# Designing an antibody against ClpS

The target is bacterial ClpS, an adapter protein that delivers substrates to the ATP-dependent Clp protease. The site is mostly helical, with a mix of hydrophobic, polar and charged side chains.

Target sequence: MSGNNDRREDGSLLTRKRSKTRRPSRFKVLLHNDDFTSMEFVVAVLQQIFHMEGGRATQVMLQVHNTGIGVAGIYPHSIAETKVTQVLSAARRSEHPLQCSMEPE

Starting antibody Fv: VH: QVQLVQSGAEVKKPGASVKVSCKASGYTFTNHLIHWVRQAPGQGLEWMGRINPKRGTAKYAPRLQDRVTMTRDTSTSTVYMELSSLRSEDTAVYYCARADLTLLDYWGQGTTVTVSS VL: DVVMTQSPLSLPVTLGQPASISCKSSQSLLENDVINRLNWFQQRPGQSPRRLIYEGSNRASGVPDRFSGSGSGTDFTLKISRVEAEDVGVYYCMQDLEEPWTFGQGTRLEIK

Modelled complex:
């Protein structure tokens, strides 16, 4: 049980991170579409807060626009919280209603 | 290339008004707020207010709100700052600046306004 | 209004040496316990202000890496690791936590 179960183990022992601990280690940061935030602003957020190069930022912006939601990045919990706060603050200061959330990977 | 080009220097008497223009180019005019900041000779910087060019709405520093008006013309991509009831202490260089995520990223060249009798 | 206090107001520096400028605010600039709403601007003689640092420590695009910002809450520092002749000018901190936005008095950097 212990030897072979260690290689096939569930989350009962926290010996390495590839074996799925009981707590989420990473969180998606999500941008949500709305009808009022400019596409230029979404691209700028992706480039400056999430450090995307322009082509990728445009692709994610179009995903947000066309499907309603887009993944801006995946981070540890504290960094994901910082990213969400940065987006919401930037949107408010620019008078855009852009919404941003996070969820476990 | 983002540019903000301001109107030329002005000399005014106390009690008059001045209207400074700031013409934007190189970006979508209505997607960015425009701020106004002034600098009296040998002095620091003072924030005057900002305008949302899409909505045409503005907010002003409380010290100036009774005398300052900010407007825009979307057809010419131009914002205006008008300061009325001028006093000698309004002598300054007036700057417009574009806001982005990293704050005031592009500034106009400045407009010198001199108020003297 | 948030009061921003810079020191020193005059800073003579030898070329190639480090420089350090302090900025203190009358209240914490930490927004939502995450973002320091503190910015640094450079104004070279006869020019418009130029952004250097935003959110306390982030270098703006095109700003050389010899410029760095640090600090949190009420105490902030701008450092230039090795002063060059082109760094002559006045440096301002500014808070954008609350309107009206307010600036420090400025620090004039000069070459000795």
């Amino acid at each position: 049980m212990s030897g072979n179960n260690d290689r096939r183990e569930d989350g009962s022992l926290l010996t390495r991170k590839r074996s799925k601990t009981r707590r989420p280690s990473r969180f998606k940061v999500l941008l949500h579409n709305d009808d009022f935030t400019s596409m230029e602003f979404v691209v700028a957020v992706l480039q400056q807060i999430f450090h995307m190069e322009g082509g990728r930022a445009t692709q994610v912006m179009l995903q947000v626009h066309n499907t309603g939601i887009g993944v801006a990045g995946i981070y540890p919990h504290s960094i994901a919280e910082t990213k969400v706060t940065q987006v919401l603050s930037a949107a408010r200061r620019s008078e855009h209603p852009l919404q941003c959330s996070m969820e476990p990977e | 290339q983002v540019q903000l080009v301001q109107s030329g220097a002005e000399v005014k008497k106390p009690g008059a008004s001045v209207k400074v223009s700031c013409k934007a180019s190189g970006y979508t005019f209505t997607n960015h707020l425009i701020h106004w900041v002034r600098q009296a000779p040998g002095q620091g910087l003072e924030w005057m207010g900002r305008i949302n060019p899409k909505r045409g709405t503005a907010k002003y520093a409380p010290r100036l709100q009774d005398r300052v008006t900010m407007t825009r013309d979307t057809s010419t991509s131009t914002v205006y700052m008008e300061l009325s009831s001028l006093r000698s202490e309004d002598t300054a260089v007036y700057y417009c600046a574009r806001a982005d995520l990293t704050l005031l990223d592009y500034w106009g060249q400045g407009t010198t306004v001199t108020v003297s009798s | 209004d948030v009061v921003m206090t810079q020191s020193p107001l005059s800073l003579p520096v030898t070329l190639g040496q480090p420089a350090s400028i302090s900025c203190k605010s009358s209240q914490s600039l930490l927004e939502n316990d995450v973002i320091n709403r503190l910015n640094w601007f450079q104004q070279r003689p006869g020019q418009s202000p130029r952004r250097l640092i935003y959110e306390g420590s982030n270098r703006a695009s095109g700003v050389p890496d010899r410029f760095s910002g640090s600090g949190s809450g009420t105490d902030f520092t701008l450092k230039i690791s090795r002063v060059e002749a082109e760094d002559v000018g006045v440096y301002y901190c500014m808070q954008d936590l609350e309107e009206p936005w307010t600036f420090g008095q400025g620090t004039r950097l000069e070459i000795k």

Numbering runs sequentially along each chain rather than following an antibody scheme. Every structure and outcome here reflects how a computational model sees the interface, and none is a laboratory measurement.

At the start, heavy-chain L101 sits against target F41, A44, V45, Q48 and A90, while heavy-chain R50 and N52 hold target E95. The light chain lies along the target helix that carries T82, T85, Q86, S89 and R93. Each variant is compared with the parent, the best design so far, and its swaps carry forward only if it becomes the new parent.

## The heavy-chain loops and the first light-chain loop

Q: What happens with heavy-chain R55K and T102F plus light-chain V34Y?

A: The predicted effect is positive, and this variant becomes the parent. Heavy-chain T102 only grazes target Q48, whereas phenylalanine rests against Q48 and I49. Light-chain Y34 covers target S78, E81 and T82, where valine meets T82 and T85, and light-chain N32 takes up T85. Heavy-chain K55 just reaches target E95.

The two rings plausibly bury more surface, offsetting lost hydrogen bonds from heavy-chain H32 to target E40 and from light-chain D96 to target R93. No single swap can take the credit.

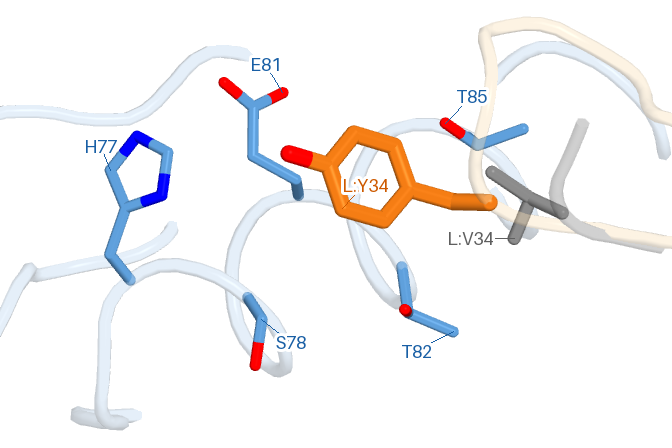
Light-chain V34Y is shown beside target S78, E81, T82 and T85, with the old side chain gray, the new one orange and target residues blue. The close-ups each come from a single predicted structure, whose polar contacts are dashed; the text follows the consensus of the predictions, so the two can differ.

Q: How does a variant with heavy-chain K55Y and F102Q plus light-chain Y34H fare?

A: The predicted effect is strongly negative. No reliable pose emerges, so the new contacts are unknown. Polar glutamine may be a poor substitute for phenylalanine beside target I49, but either of the other swaps could also contribute.

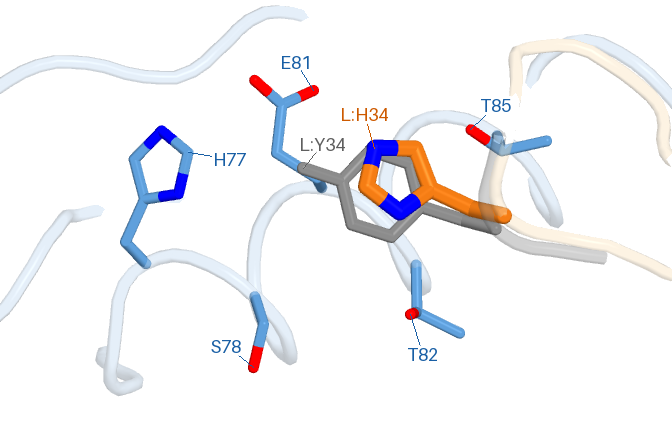
Light-chain Y34H is laid onto the parent's pose near target S78, E81 and T82.

Q: What do heavy-chain R50K and T57V do?

A: Their predicted effect is negative. Heavy-chain K50 keeps the salt bridge to target E95, while V57 loses threonine's faint contact with that glutamate. Arginine's broad charged group may hold a carboxylate better than lysine's single amine, though the contacts change too little to settle the cause.

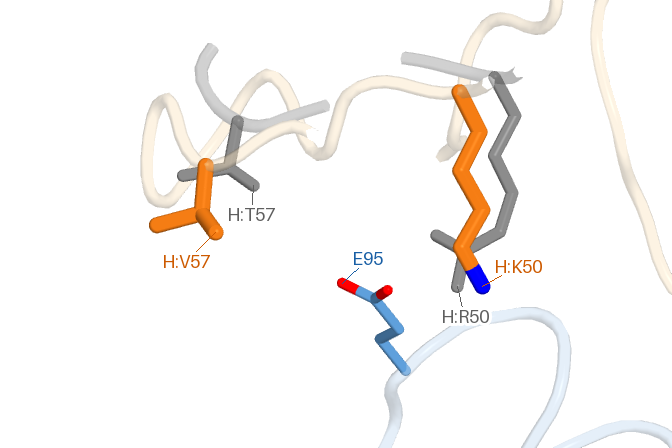
Heavy-chain R50K and T57V appear with target E95.

Q: What follows from light-chain Y34Q, I35V and R37L?

A: Together they have a negative predicted effect. Light-chain Q34 forms hydrogen bonds to target E81 and T82, but the shorter V35 keeps only target T85 and loses Q86. Light-chain L37 removes a positive charge from beside target R93 and brushes S89, R92 and R93. The new hydrogen bonds and reduced repulsion apparently do not make up for what is removed.

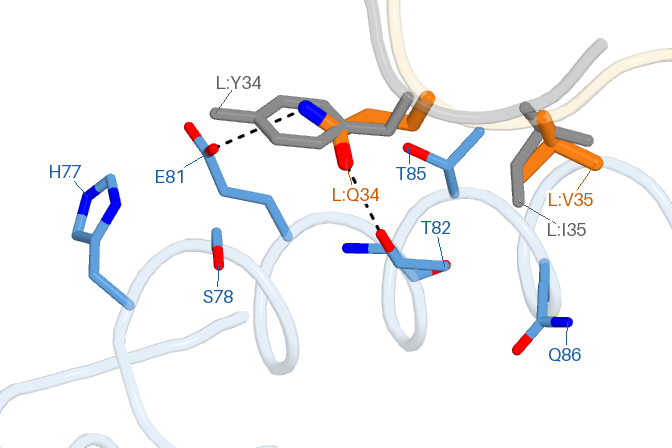
Light-chain Y34Q and I35V face target E81, T82, T85 and Q86.

Q: What about heavy-chain L33H and K55R?

A: The predicted effect is neutral, so the parent stays. Histidine keeps leucine's contacts with target S94 and E95 and adds a hydrogen bond to the backbone of target R93, with no net gain for the pair. Heavy-chain position 55 only skims target E95 as either lysine or arginine.

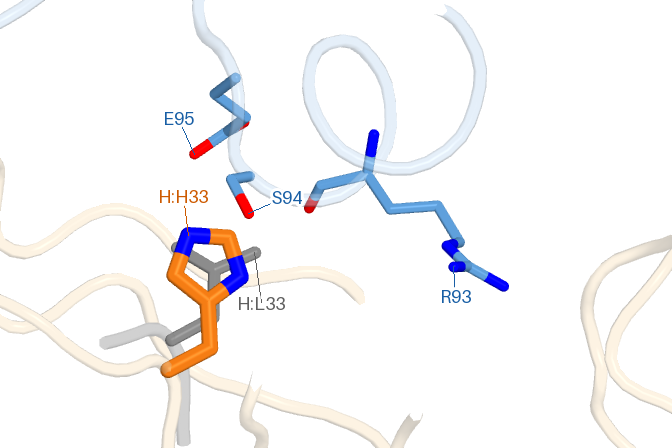
Heavy-chain L33H sits beside target R93, S94 and E95.

## The third loops and the contacts around target E95

Q: How do heavy-chain L103G and light-chain L97F change things?

A: The predicted effect is strongly positive, and both swaps enter the new parent. Neither leucine has a stable contact with the target. Light-chain F97 has none either, and heavy-chain G103 only grazes target R93, so the contacts do not explain the gain. Glycine might give its loop room to settle, or phenylalanine might improve packing within the antibody.

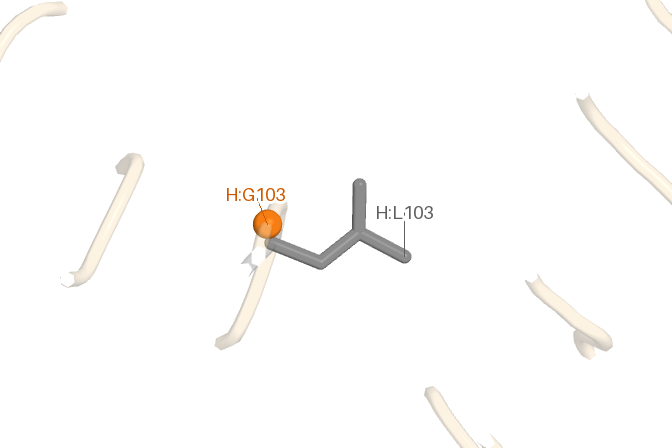
Heavy-chain L103G is shown with no target residue near enough to draw.

Q: What results from heavy-chain R50Q and N52P with light-chain E55D?

A: This variant has a strongly negative predicted effect. Target E95 loses both its salt bridge to heavy-chain R50 and its hydrogen bond to heavy-chain N52. Light-chain D55, one carbon shorter than glutamate, no longer hydrogen-bonds to target Q86. Heavy-chain L33 and L101 also lose touch with target E95 and A44, respectively. Removing several polar anchors at once is a likely cause.

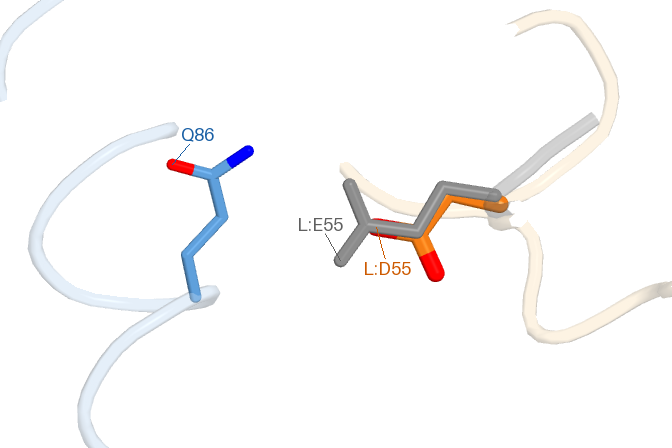
Light-chain E55D appears next to target Q86.

Q: Where do heavy-chain N52Y and L101D lead?

A: The predicted effect is strongly negative, with no dependable pose. In the parent, heavy-chain L101 nestles among target F41, A44, V45, Q48, I49 and A90. Burying a charged aspartate in this mostly hydrophobic patch should be costly. The bulky tyrosine may also disrupt the hydrogen bond to target E95, so the blame cannot be divided.

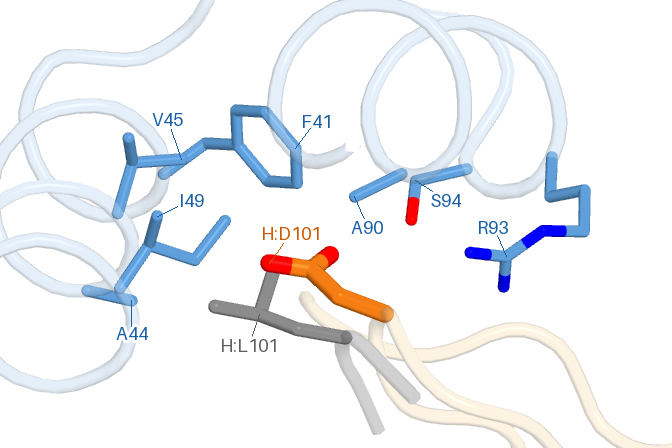
Heavy-chain L101D is placed on the parent's pose among target F41, A44, V45, I49 and A90.

## The helix from target S78 to R93

Q: What do light-chain Y34R, I35V and R37L bring?

A: The predicted effect is about neutral. Light-chain R34 keeps tyrosine's contacts, reaches target T85 and forms a salt bridge with target E81, while light-chain V35 again loses target Q86. With leucine at light-chain 37, target R93 gains a salt bridge to light-chain D96 and contact with W101, but light-chain E31 loses its hydrogen bond to target S89. These gains and losses may cancel.

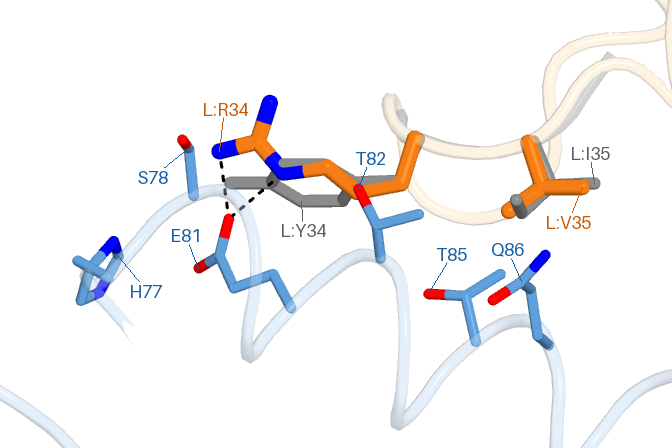
Light-chain Y34R and I35V lie along target S78, E81, T82, T85 and Q86.

Q: What happens with heavy-chain N31S and light-chain E31Q?

A: The prediction is essentially unchanged. Heavy-chain position 31 has only a glancing contact with target E40 either way. Light-chain Q31 keeps the contact with target T85 and the hydrogen bond to S89, but drops the salt bridge that glutamate makes to target R92 in this parent. That bridge therefore seems dispensable here.

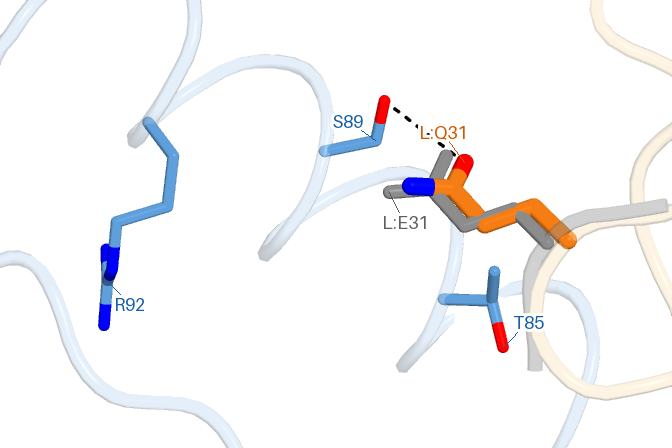
Light-chain E31Q is drawn with target T85, S89 and R92.

Q: How does light-chain R37L fare alongside light-chain N58K?

A: Their predicted effect is neutral. Leucine removes the like charge beside target R93, which pairs with light-chain D96, while the hydrogen bond from light-chain E31 to target S89 disappears. Light-chain K58 just reaches target Q86. Extra packing of heavy-chain R50 on target E95 and light-chain I35 on target T82 brings no overall advantage.

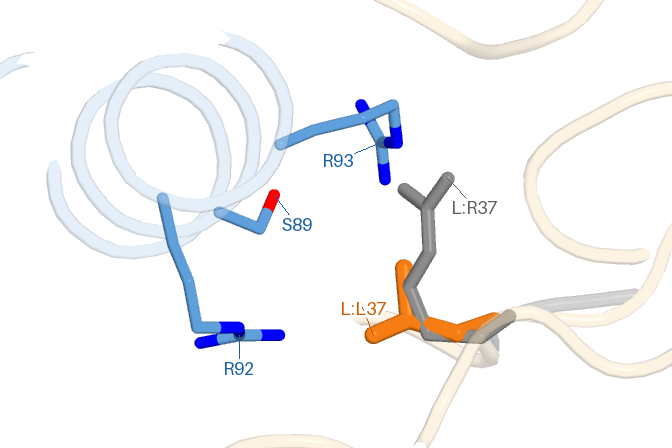
Light-chain R37L faces target S89, R92 and R93.

Q: What comes of heavy-chain D100Y with light-chain E31D and Y34K?

A: A strongly negative effect is predicted, and the antibody cannot be placed reliably. Heavy-chain D100 has little contact beyond brushing target R93, but a large ring there might disturb the loop carrying heavy-chain L101. The shorter light-chain D31 might fall short of target S89 and R92, and light-chain K34 gives up the ring along the helix. The cause remains open.

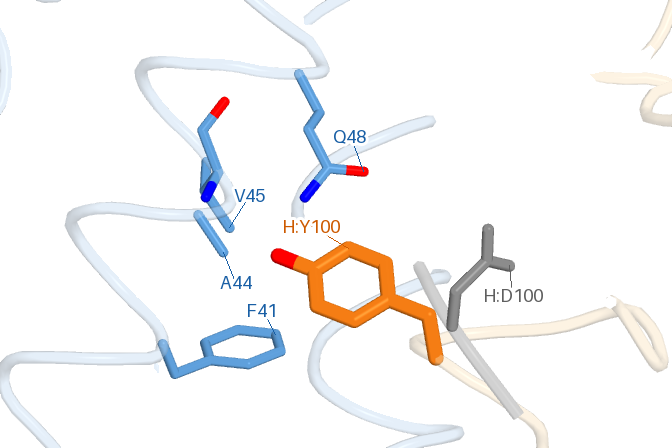
Heavy-chain D100Y is overlaid on the parent's pose near target F41, A44, V45 and Q48.

Q: What about heavy-chain L33H with light-chain Y34N?

A: Here the predicted effect is negative. Heavy-chain H33 still lies against target S94 and E95. Light-chain N34 hydrogen-bonds to target T85 but leaves S78, E81 and T82, and heavy-chain L101 loses target A44. Asparagine may be too short to cover the helix, although the pair is not separated.

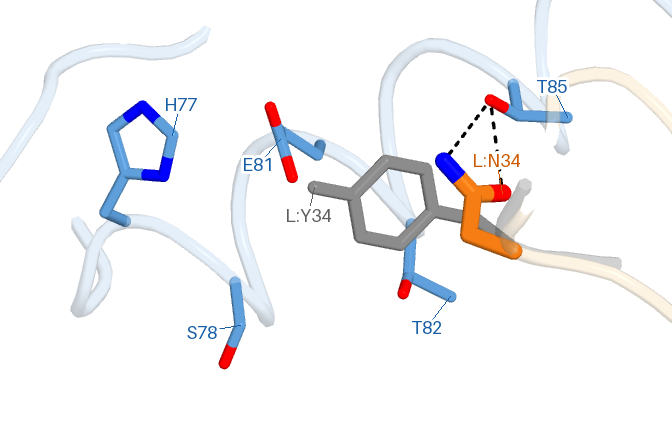
Light-chain Y34N appears beside target S78, E81, T82 and T85.

Q: What do heavy-chain G103I and light-chain Y34V do?

A: Their predicted effect is strongly negative. Heavy-chain I103 makes no lasting target contact, and light-chain V34 touches only target T85. A hydrogen bond from heavy-chain N31 to target E40 and a salt bridge from light-chain D96 to target R93 do not compensate. The result fits a preference for little bulk at heavy-chain 103 and long reach at light-chain 34, without proving either.

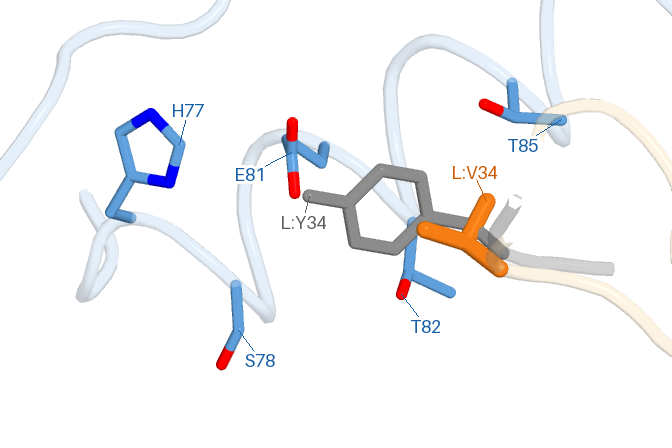
Light-chain Y34V is shown with target S78, E81, T82 and T85.

Q: How do light-chain Y34K and R37L perform together?

A: The predicted effect is neutral. Lysine stretches along target E81, T82 and T85, with a hydrogen bond to S78 and a salt bridge to E81, so a long positive side chain seems able to stand in for tyrosine. With light-chain L37 present, light-chain D96 and W101 again engage target R93, and light-chain E31 loses its bond to target S89.

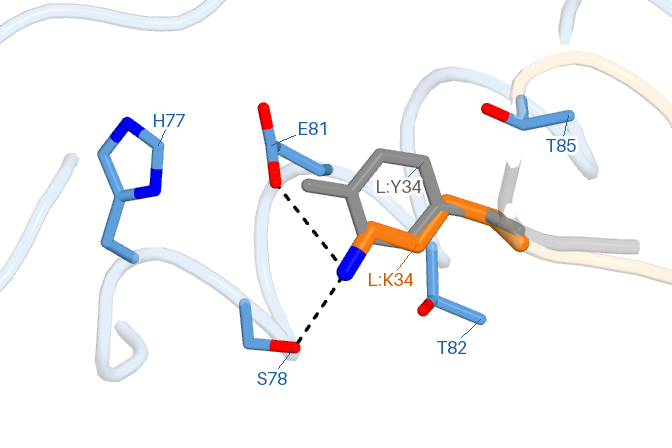
Light-chain Y34K lies near target S78, E81, T82 and T85.

Q: What if light-chain W101Y joins light-chain Y34K and R37L?

A: This variant is also predicted to be about level with the parent. Light-chain K34 and L37 make the same contacts as before, and light-chain Y101, like the parent's tryptophan, only grazes target R93. Light-chain D96 gains packing and a salt bridge there, while heavy-chain L101 loses target Q48 and light-chain E31 loses its bond to target S89. Either ring appears tolerable.

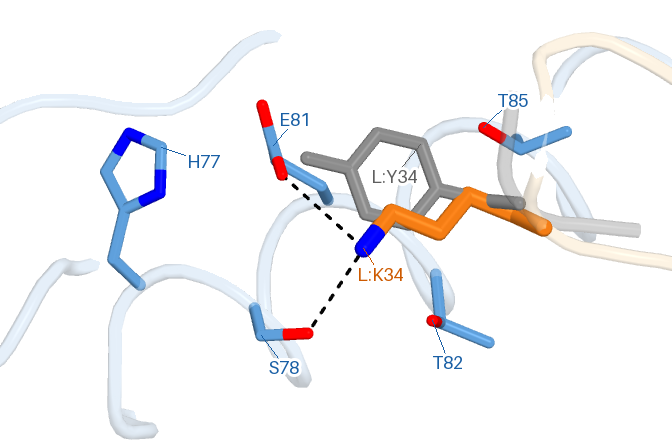
Light-chain Y34K in this variant is drawn against target S78, E81, T82 and T85.

Q: What follows from heavy-chain A99L with light-chain R37L?

A: The predicted effect is positive, making this variant the parent. Alanine has no stable target contact, whereas heavy-chain L99 rests against target R93, whose long side chain offers a nonpolar stretch as well as a charge. Light-chain L37 removes the neighboring positive charge, and light-chain D96 forms its salt bridge to target R93.

Heavy-chain R50 and light-chain I35 add packing on target E95 and T82, respectively, and the hydrogen bond to target S89 goes. These surrounding shifts also occur in the neutral light-chain R37L and N58K variant. The added leucine contact is thus a plausible explanation, but neither swap is tested alone and the gain belongs to the pair.

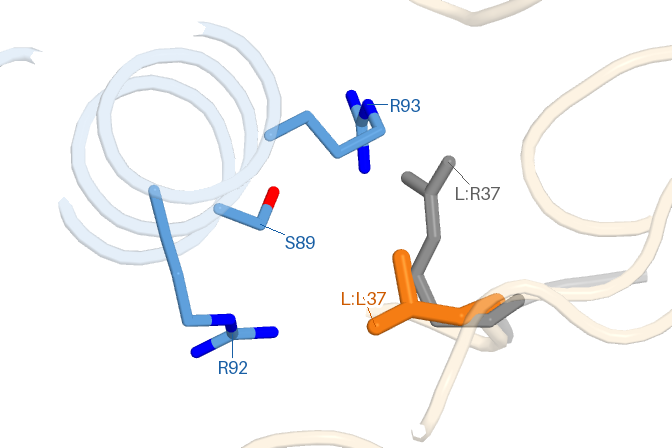
Light-chain R37L is shown beside target S89, R92 and R93.

## The whole interface

This last parent is the best design overall. It carries heavy-chain R55K, A99L, T102F and L103G with light-chain V34Y, R37L and L97F. Relative to the start, their predicted effect is strongly positive, and the interface is modelled with confidence.

Final sequence: VH: QVQLVQSGAEVKKPGASVKVSCKASGYTFTNHLIHWVRQAPGQGLEWMGRINPKKGTAKYAPRLQDRVTMTRDTSTSTVYMELSSLRSEDTAVYYCARLDLFGLDYWGQGTTVTVSS VL: DVVMTQSPLSLPVTLGQPASISCKSSQSLLENDYINLLNWFQQRPGQSPRRLIYEGSNRASGVPDRFSGSGSGTDFTLKISRVEAEDVGVYYCMQDFEEPWTFGQGTRLEIK

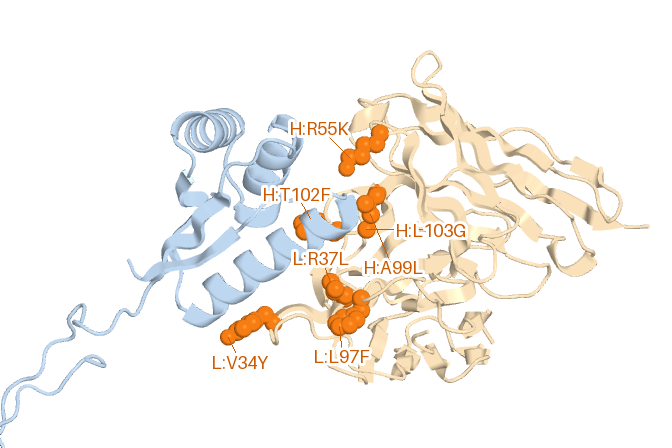
The final complex shows the target in pale blue and the binder in pale orange, with side chains that differ from the start as orange spheres.

The predictions favor hydrophobic side chains at heavy-chain 101 and 102: leucine in the patch around target F41, V45 and A90, and phenylalanine against target Q48 and I49. At target E95 they favor a positive charge and a hydrogen-bond donor, supplied by heavy-chain R50 and N52. Light-chain E55 provides the reach to bond with target Q86.

Along the helix, they favor a long side chain at light-chain 34. Tyrosine serves, and arginine or lysine is tolerated alongside light-chain R37L. Around target R93, the favored arrangement combines packing from heavy-chain L99 and light-chain W101, a negative charge from light-chain D96 and an uncharged light-chain 37. Heavy-chain G103 and light-chain F97 are favored as a pair despite making almost no target contact.

The cautions all come from combined swaps. The predictions argue against charge at heavy-chain 101, bulk at heavy-chain 100 or 103, stripping target E95 of its partners, and replacing light-chain Y34 with a smaller uncharged residue, even one that adds hydrogen bonds.